A phenylalanine on a helix, surrounded by other hydrophobic side chains and fringed with charged ones, is the landmark of this site on a protein adenylyltransferase from Methanotrichaceae. The binder is a helical minibinder of 75 residues. All structures and binding outcomes here are computed predictions, not measurements.

Target sequence: MGTEMTGSNKEEEGSLDEILYILSKNKPVLAERYKVKSLGVFGSQVRGEARRDSDVDILVEFEETPDLFRFMDLEDDLVALLRRRVDLVTKRALKGNIGKRILSEVVEV

Starting binder: MKSIKEEMKEYLKESYEKIIKKHGPEVLEKKRELFHELYALIVRIESGWENEDNKEEFKKEFNELMEELEKILEQ

Predicted complex (target, then binder):
Amino acid sequence: MGTEMTGSNKEEEGSLDEILYILSKNKPVLAERYKVKSLGVFGSQVRGEARRDSDVDILVEFEETPDLFRFMDLEDDLVALLRRRVDLVTKRALKGNIGKRILSEVVEV
Amino acid sequence: MKSIKEEMKEYLKESYEKIIKKHGPEVLEKKRELFHELYALIVRIESGWENEDNKEEFKKEFNELMEELEKILEQ
């Protein structure tokens, strides 16, 4: 879903909605290229606390866990797609209370 | 100026490269979870490190994983 009235607002009011749209549009390519099983957004974006320069926290699950270089390539591609800083976290790396908190708030693409 | 988060991401990438050079990529296949766990903590280092409720648990886990990484680097 593109923005309908881009010239009337400084930023799109659905910043989370725009992020989710871009991710859903590109998810098939990312799944093919990086073996992505699922994507979600968490953190300040979903809690409504994000500022213009806030990082986008993305939770990813892979069919096959990549090496670190492949993982960082995906993060770089997400930065390019969203034109924002991205912090990418694998679902398998979530542990303890921090992991439970992330899973409780994540919005899946 | 780089943030602490960005400096730590670079450190992890450099460590990964050193391990490949010294031990070959096969060691990294067995240690992929370590790197992803560290990356997950690094991206939250500013909030988790300074968040009073979870500060000590975060520091303990981070230091334990960093110690494991350093042992690999020294082997």
């Amino acid at each position: 879903m593109g923005t309908e009235m881009t010239g009337s607002n400084k930023e799109e009011e659905g910043s989370l909605d725009e992020i989710l749209y871009i991710l859903s549009k590109n998810k098939p390519v990312l799944a093919e290229r990086y073996k992505v099983k699922s994507l979600g957004v968490f953190g300040s974006q979903v809690r409504g606390e994000a500022r213009r320069d806030s990082d986008v926290d993305i939770l990813v699950e892979f069919e096959e866990t990549p090496d670190l270089f492949r993982f960082m390539d995906l993060e770089d591609d997400l930065v390019a797609l969203l034109r924002r800083r991205v912090d990418l976290v694998t679902k398998r790396a979530l542990k303890g209370n921090i992991g439970k908190r992330i899973l409780s708030e994540v919005v899946e693409v | 100026m780089k943030s602490i988060k960005e400096e730590m991401k670079e450190y992890l990438k450099e460590s990964y490269e050193k391990i490949i050079k010294k031990h070959g990529p096969e060691v990294l296949e067995k240690k992929r979870e370590l790197f992803h766990e560290l990356y997950a903590l690094i991206v939250r280092i500013e909030s988790g490190w300074e968040n009073e409720d979870n500060k000590e648990e975060f520091k303990k886990e981070f230091n334990e994983l960093m110690e494991e990484l350093e042992k690999i680097l020294e082997q």

That phenylalanine is target F71, and binder H36 and Y39, on helix 2, both rest against it. Binder helix 1 covers target L68, F69 and M72, while its K5 and K9 reach acidic target residues. Each mutant is made from the running best, initially this starting binder.

## Mutant 1: positions 32, 35, 36 and 39

The complex bearing R32→I, F35→H, H36→Y and Y39→H is predicted to be far looser than with the running best. All four lie on binder helix 2. Originally, R32 and H36 hydrogen-bond to the target backbone at T65 and P66 respectively, F35 grazes target L68, and Y39 lies against target L68, F71 and M72 while hydrogen-bonding to E75. The mutant has no reliable pose, so the loss cannot be traced to one substitution.

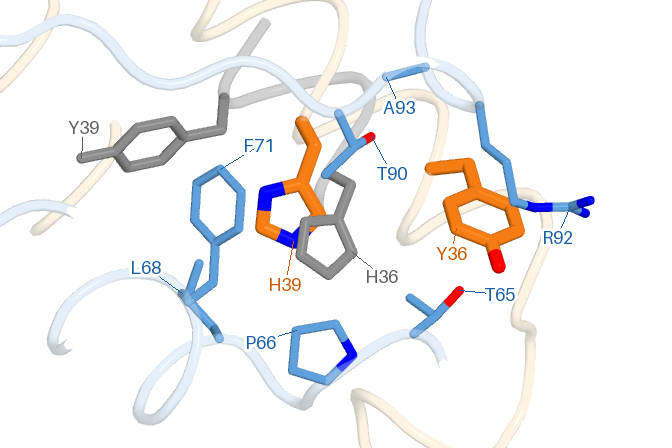
Binder Y39→H and H36→Y overlaid on the earlier pose near target P66, L68 and F71, with old side chains gray, new ones orange and target residues blue. Each close-up shows one of several predicted models, with close polar atoms joined by dashes; a bond that most other predictions lack is treated as absent in the text.

## Mutant 2: positions 16, 17, 32 and 57

For Y16→H, E17→A, R32→E and E57→A, the predicted call is reduced binding. On helix 1, binder Y16 hydrogen-bonds to the backbone of target L68 and joins binder E17 in covering target F69. Binder E57, on helix 3, only brushes the target. No dependable pose emerges, but smaller side chains may uncover F69, and a glutamate at 32 may repel target D67.

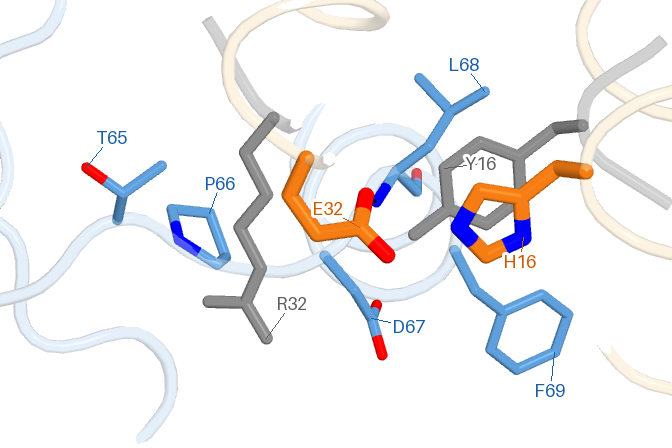
Binder R32→E and Y16→H beside target T65, P66, D67, L68 and F69.

## Mutant 3: positions 12, 37, 54 and 58

The L12→R, E37→L, N54→Q and F58→Y mutant is expected to be much less able to bind. Binder L12 originally touches target L68, and E37, on helix 2, forms a salt bridge with target K95; N54 and F58 make little or no contact. The new geometry is uncertain, though placing a charge beside a leucine and deleting a salt bridge are both plausible costs.

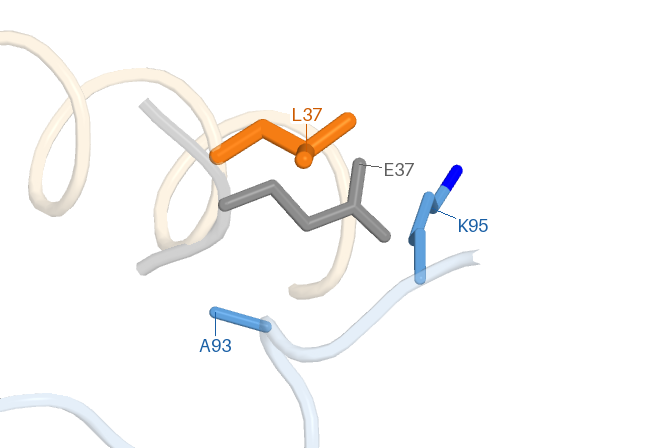
Binder E37→L beside target A93 and K95.

## Mutant 4: positions 12, 37, 44 and 54

In the prediction, L12→I, E37→F, R44→E and N54→D together perform worse than the running best. Again position 37 loses the charge that pairs with target K95. Binder R44 and N54, which both skim target I98, become acidic. Without a trustworthy pose, their separate effects remain unknown.

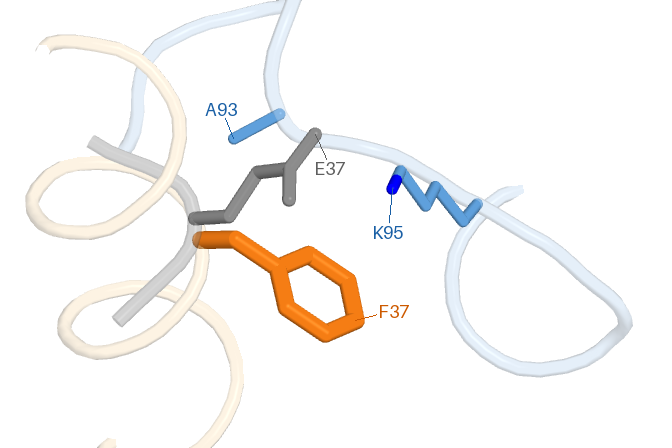
Binder E37→F next to target A93 and K95.

## Mutant 5: position 47

For S47→N, the computed call is worse. This binder loop serine has no steady target contact, whereas asparagine hydrogen-bonds to target D57. Elsewhere, binder F35 and V43 gain packing on target L68 and V89, while binder L12 and K13 lose theirs on target L68 and F69. The trade may not pay, but the contacts alone do not explain the result.

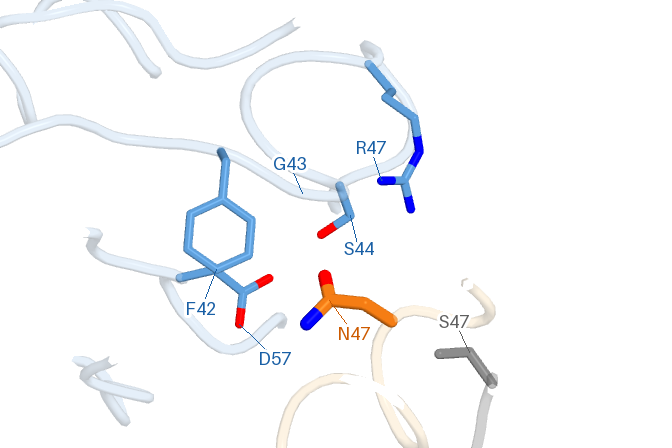
Binder S47→N, with the old binder overlaid on the new pose, near target F42, R47 and D57.

## Mutant 6: positions 9, 16, 17 and 44

Combining K9→W, Y16→V, E17→H and R44→V is predicted to be strongly unfavorable for binding. Tryptophan cannot replace the salt bridges from binder K9 to target E75 and D87, and valine lacks the reach and hydroxyl that Y16 offers target L68 and F69. Helix 1 probably loses much of its grip, although the mutant cannot be placed with confidence.

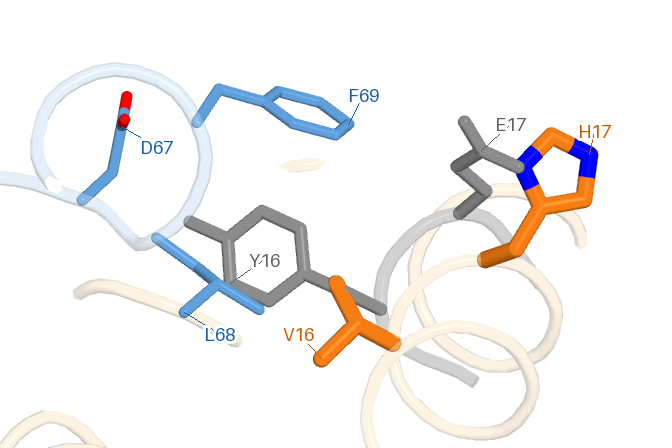
Binder Y16→V and E17→H overlaid on the earlier pose beside target D67, L68 and F69.

## Mutant 7: positions 17, 36, 51 and 54

With E17→N, H36→A, N51→T and N54→T, the modelled complex is likely far looser than with the running best. Binder H36 normally sits against target P66, F71 and T90, and E17 against target F69; the loop asparagines only graze target R101. Removing the ring at 36 could leave a hollow, but no reliable pose confirms this.

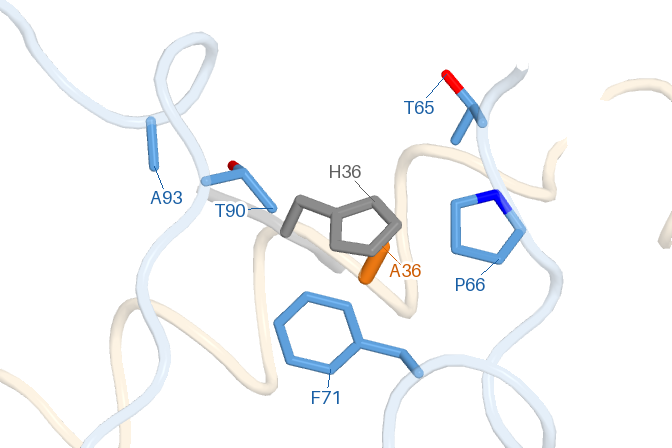
Binder H36→A among target P66, F71 and T90.

## Mutant 8: position 54

Taking N54→Q alone, the prediction is reduced binding. This binder loop residue makes only glancing contact with target I98 and R101, and glutamine keeps the amide while adding a methylene. The mutant has no settled pose, and those faint contacts do not explain the loss.

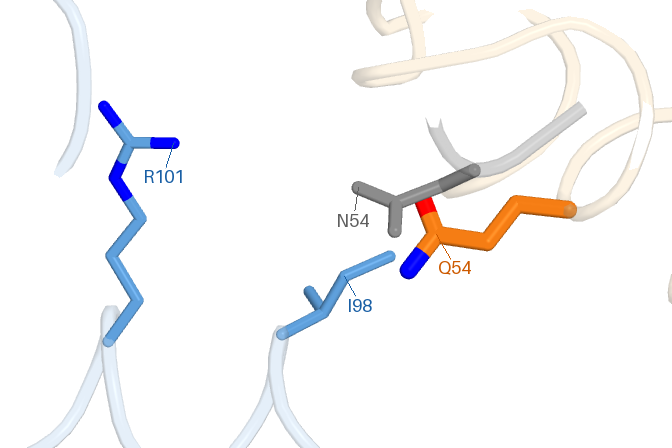
Binder N54→Q near target I98 and R101.

## Mutant 9: positions 12, 16, 32 and 40

L12→I, Y16→H, R32→N and A40→F are expected to leave the binder far less able to bind. The first three alter side chains lying along target T65 to F69. Binder A40, on helix 2, just reaches target V89 and A93, where a phenyl ring may not fit. That is only a guess, given several changes and no dependable pose.

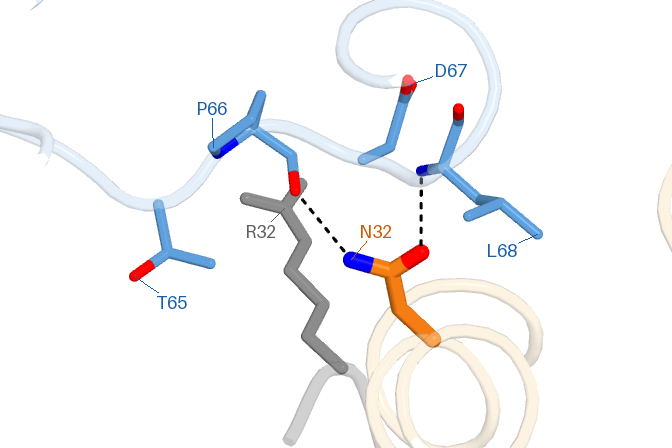
Binder R32→N beside target T65, P66, D67 and L68.

## Mutant 10: position 39

Against the target, Y39→F is predicted to perform far worse than the running best. The ring that meets target F71 and M72 remains, and only the hydroxyl that bonds to target E75 is removed. Even so, no convincing pose survives, which suggests that this hydrogen bond helps anchor helix 2.

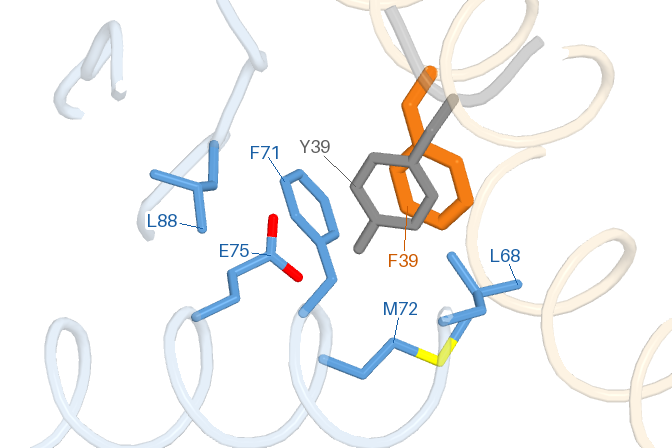
Binder Y39→F among target L68, F71, M72 and E75.

## Mutant 11: position 9

K9→E gets a computed call of far worse. The binder lysine forms salt bridges with target E75 and D87, so glutamate brings negative charge to an already acidic patch. The new pose is uncertain, but repulsion replacing attraction is the natural inference.

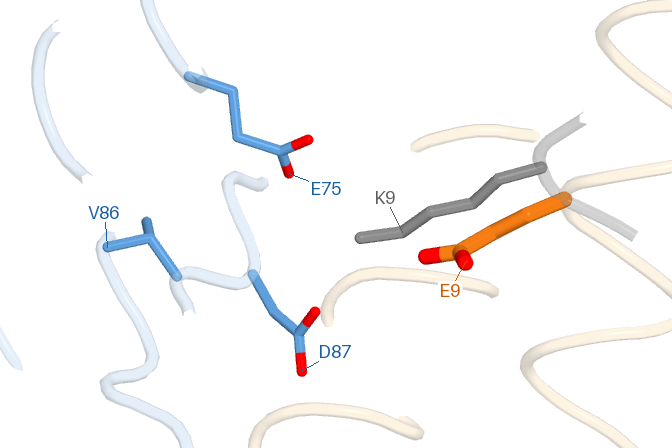
Binder K9→E overlaid on the earlier pose near target E75, V86 and D87.

## Mutant 12: position 33

E33→Y is predicted to be unfavorable for binding. Binder E33, on helix 2, forms a salt bridge with target R92. Tyrosine can in principle stack on arginine, but no reliable pose shows that here, and the charge pair seems to suit the spot better.

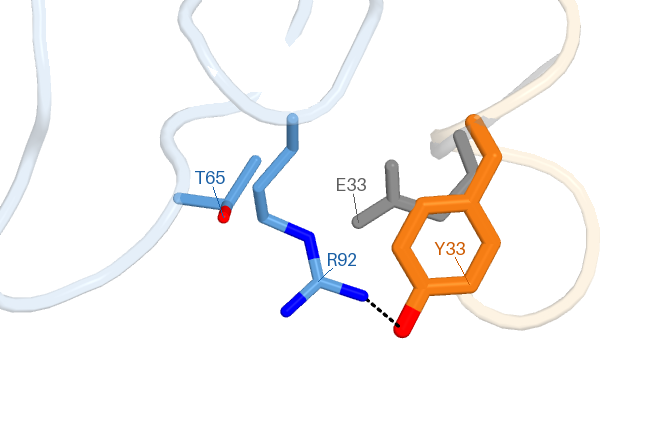
Binder E33→Y near target T65 and R92.

## Mutant 13: positions 32, 36, 46 and 50

The complex bearing R32→N, H36→F, E46→D and E50→V is predicted to be tighter, and this mutant replaces the starting binder as the running best. Binder F36 loses histidine's hydrogen bond to the backbone of target P66 but nestles against target T65, P66, F71 and T90. Binder N32 now bonds to that P66 backbone, giving up arginine's bond to T65. Neither D46 nor V50 contacts the target steadily, nor do the glutamates they replace.

Elsewhere, binder F35 takes over from L12 on target L68, and binder W49 meets target R101 and E105. Perhaps N32 supplies the polar contact while F36 better suits the hydrophobic surface. No substitution is isolated, however, and R32→N also appears in the much poorer mutant 9.

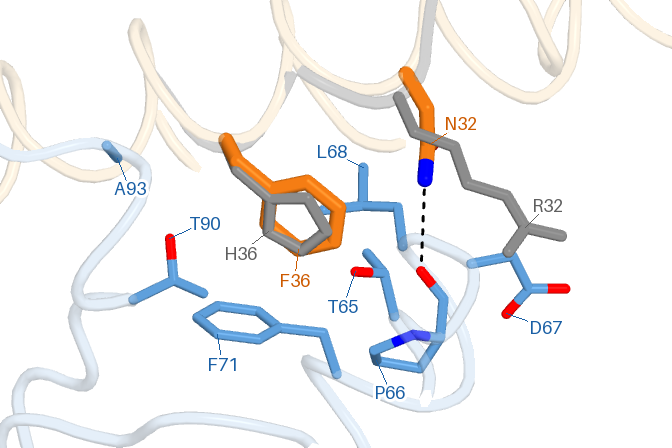
Binder H36→F and R32→N beside target T65, P66, F71 and T90.

## Mutant 14: position 57

For E57→D, the predicted call is essentially no change in binding, so the running best stays. On binder helix 3, glutamate only brushes target G96 and N97, and the shorter aspartate has no steady contact. Little appears to depend on that touch.

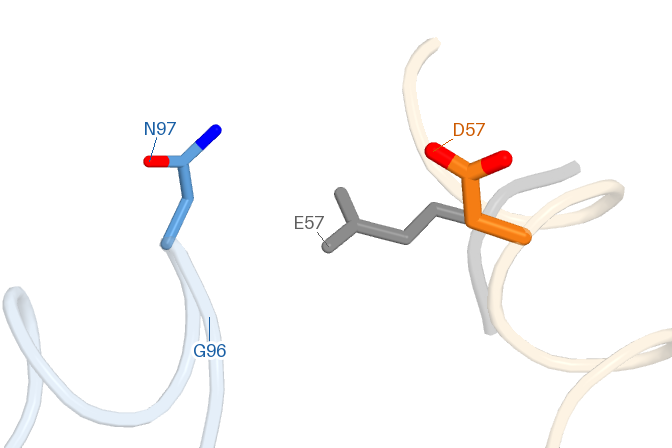
Binder E57→D near target G96 and N97.

## Mutant 15: position 36

F36→I is expected to leave the binder less able to bind, and is not kept. Isoleucine still meets target P66, F71 and T90 but no longer T65. Binder N32 loses its bond to target P66, and binder R44 leaves target I98 for the backbone of A93. New packing on target D67 and V89 apparently does not compensate. A flat ring probably seats helix 2 better than a branched side chain does.

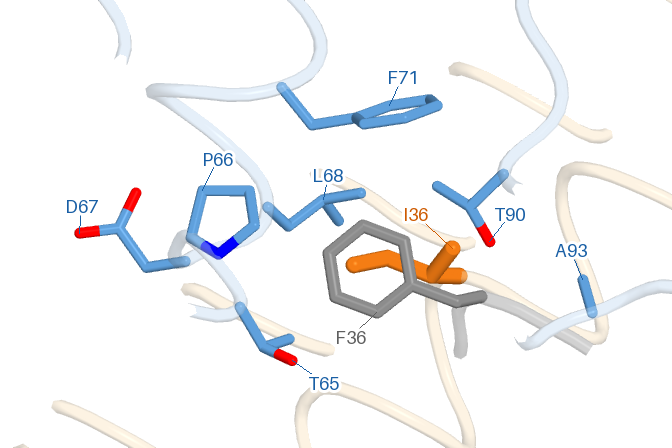
Binder F36→I among target T65, P66, F71 and T90.

## Mutant 16: position 44

In the prediction, R44→F performs far better than the running best and is carried forward. Arginine, late in binder helix 2, rests on target I98, whereas phenylalanine reaches target V89, I98 and I102. This aliphatic patch likely welcomes a ring that can be buried without stripping water from a charge. Binder Y16 and V43 also gain contact with target D67 and V89 respectively, while binder W49 loses target E105.

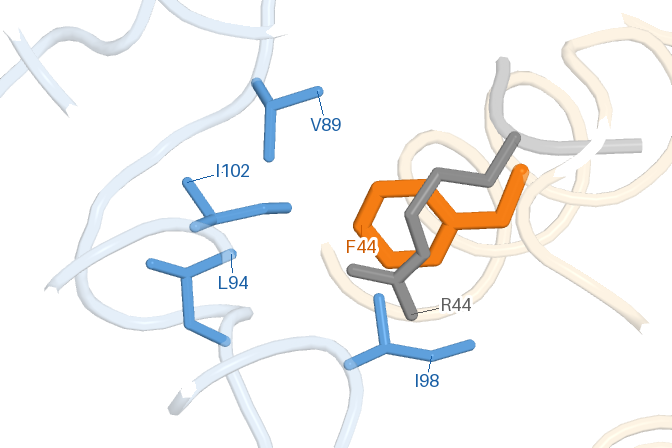
Binder R44→F among target V89, L94, I98 and I102.

## What the target wants

The overall best is mutant 16, which carries R32→N, H36→F, R44→F, E46→D and E50→V and is predicted to bind far better than the start.

Final binder: MKSIKEEMKEYLKESYEKIIKKHGPEVLEKKNELFFELYALIVFIDSGWVNEDNKEEFKKEFNELMEELEKILEQ

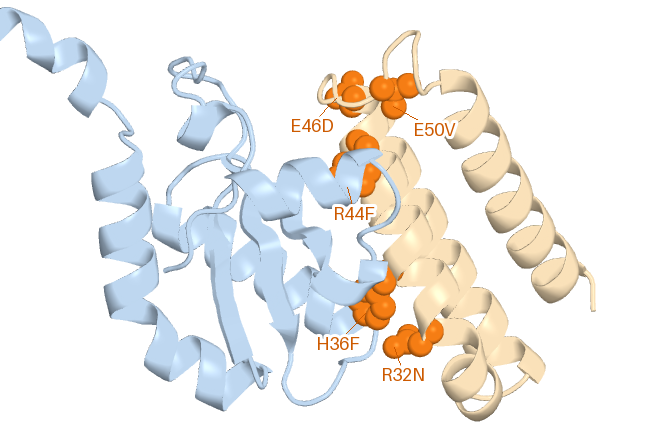
The whole final complex, with the target pale blue, the binder pale orange and side chains that differ from the start as orange spheres.

The predictions favor an aromatic face on binder helix 2: phenylalanine at 36 against target P66, F71 and T90, tyrosine at 39 with its hydroxyl on target E75, and phenylalanine at 44 against target V89, I98 and I102. Around it they favor complementary charges, with lysine at 9 facing target E75 and D87, and glutamate at 33 facing target R92. Single substitutions support each of these choices.

Other modelled contacts look worth keeping, though none is tested alone: binder K5 with target D55 and D87, Y16 with target L68 and F69, N32 with the target P66 backbone, E37 with target K95, and W49 with target F42, I98, R101 and I102.

The predictions argue against reversing the charge at binder position 9, dropping the hydroxyl at 39, or using isoleucine at 36 or tyrosine at 33. Loop positions also deserve caution, since even the mild S47→N and N54→Q are predicted to weaken binding.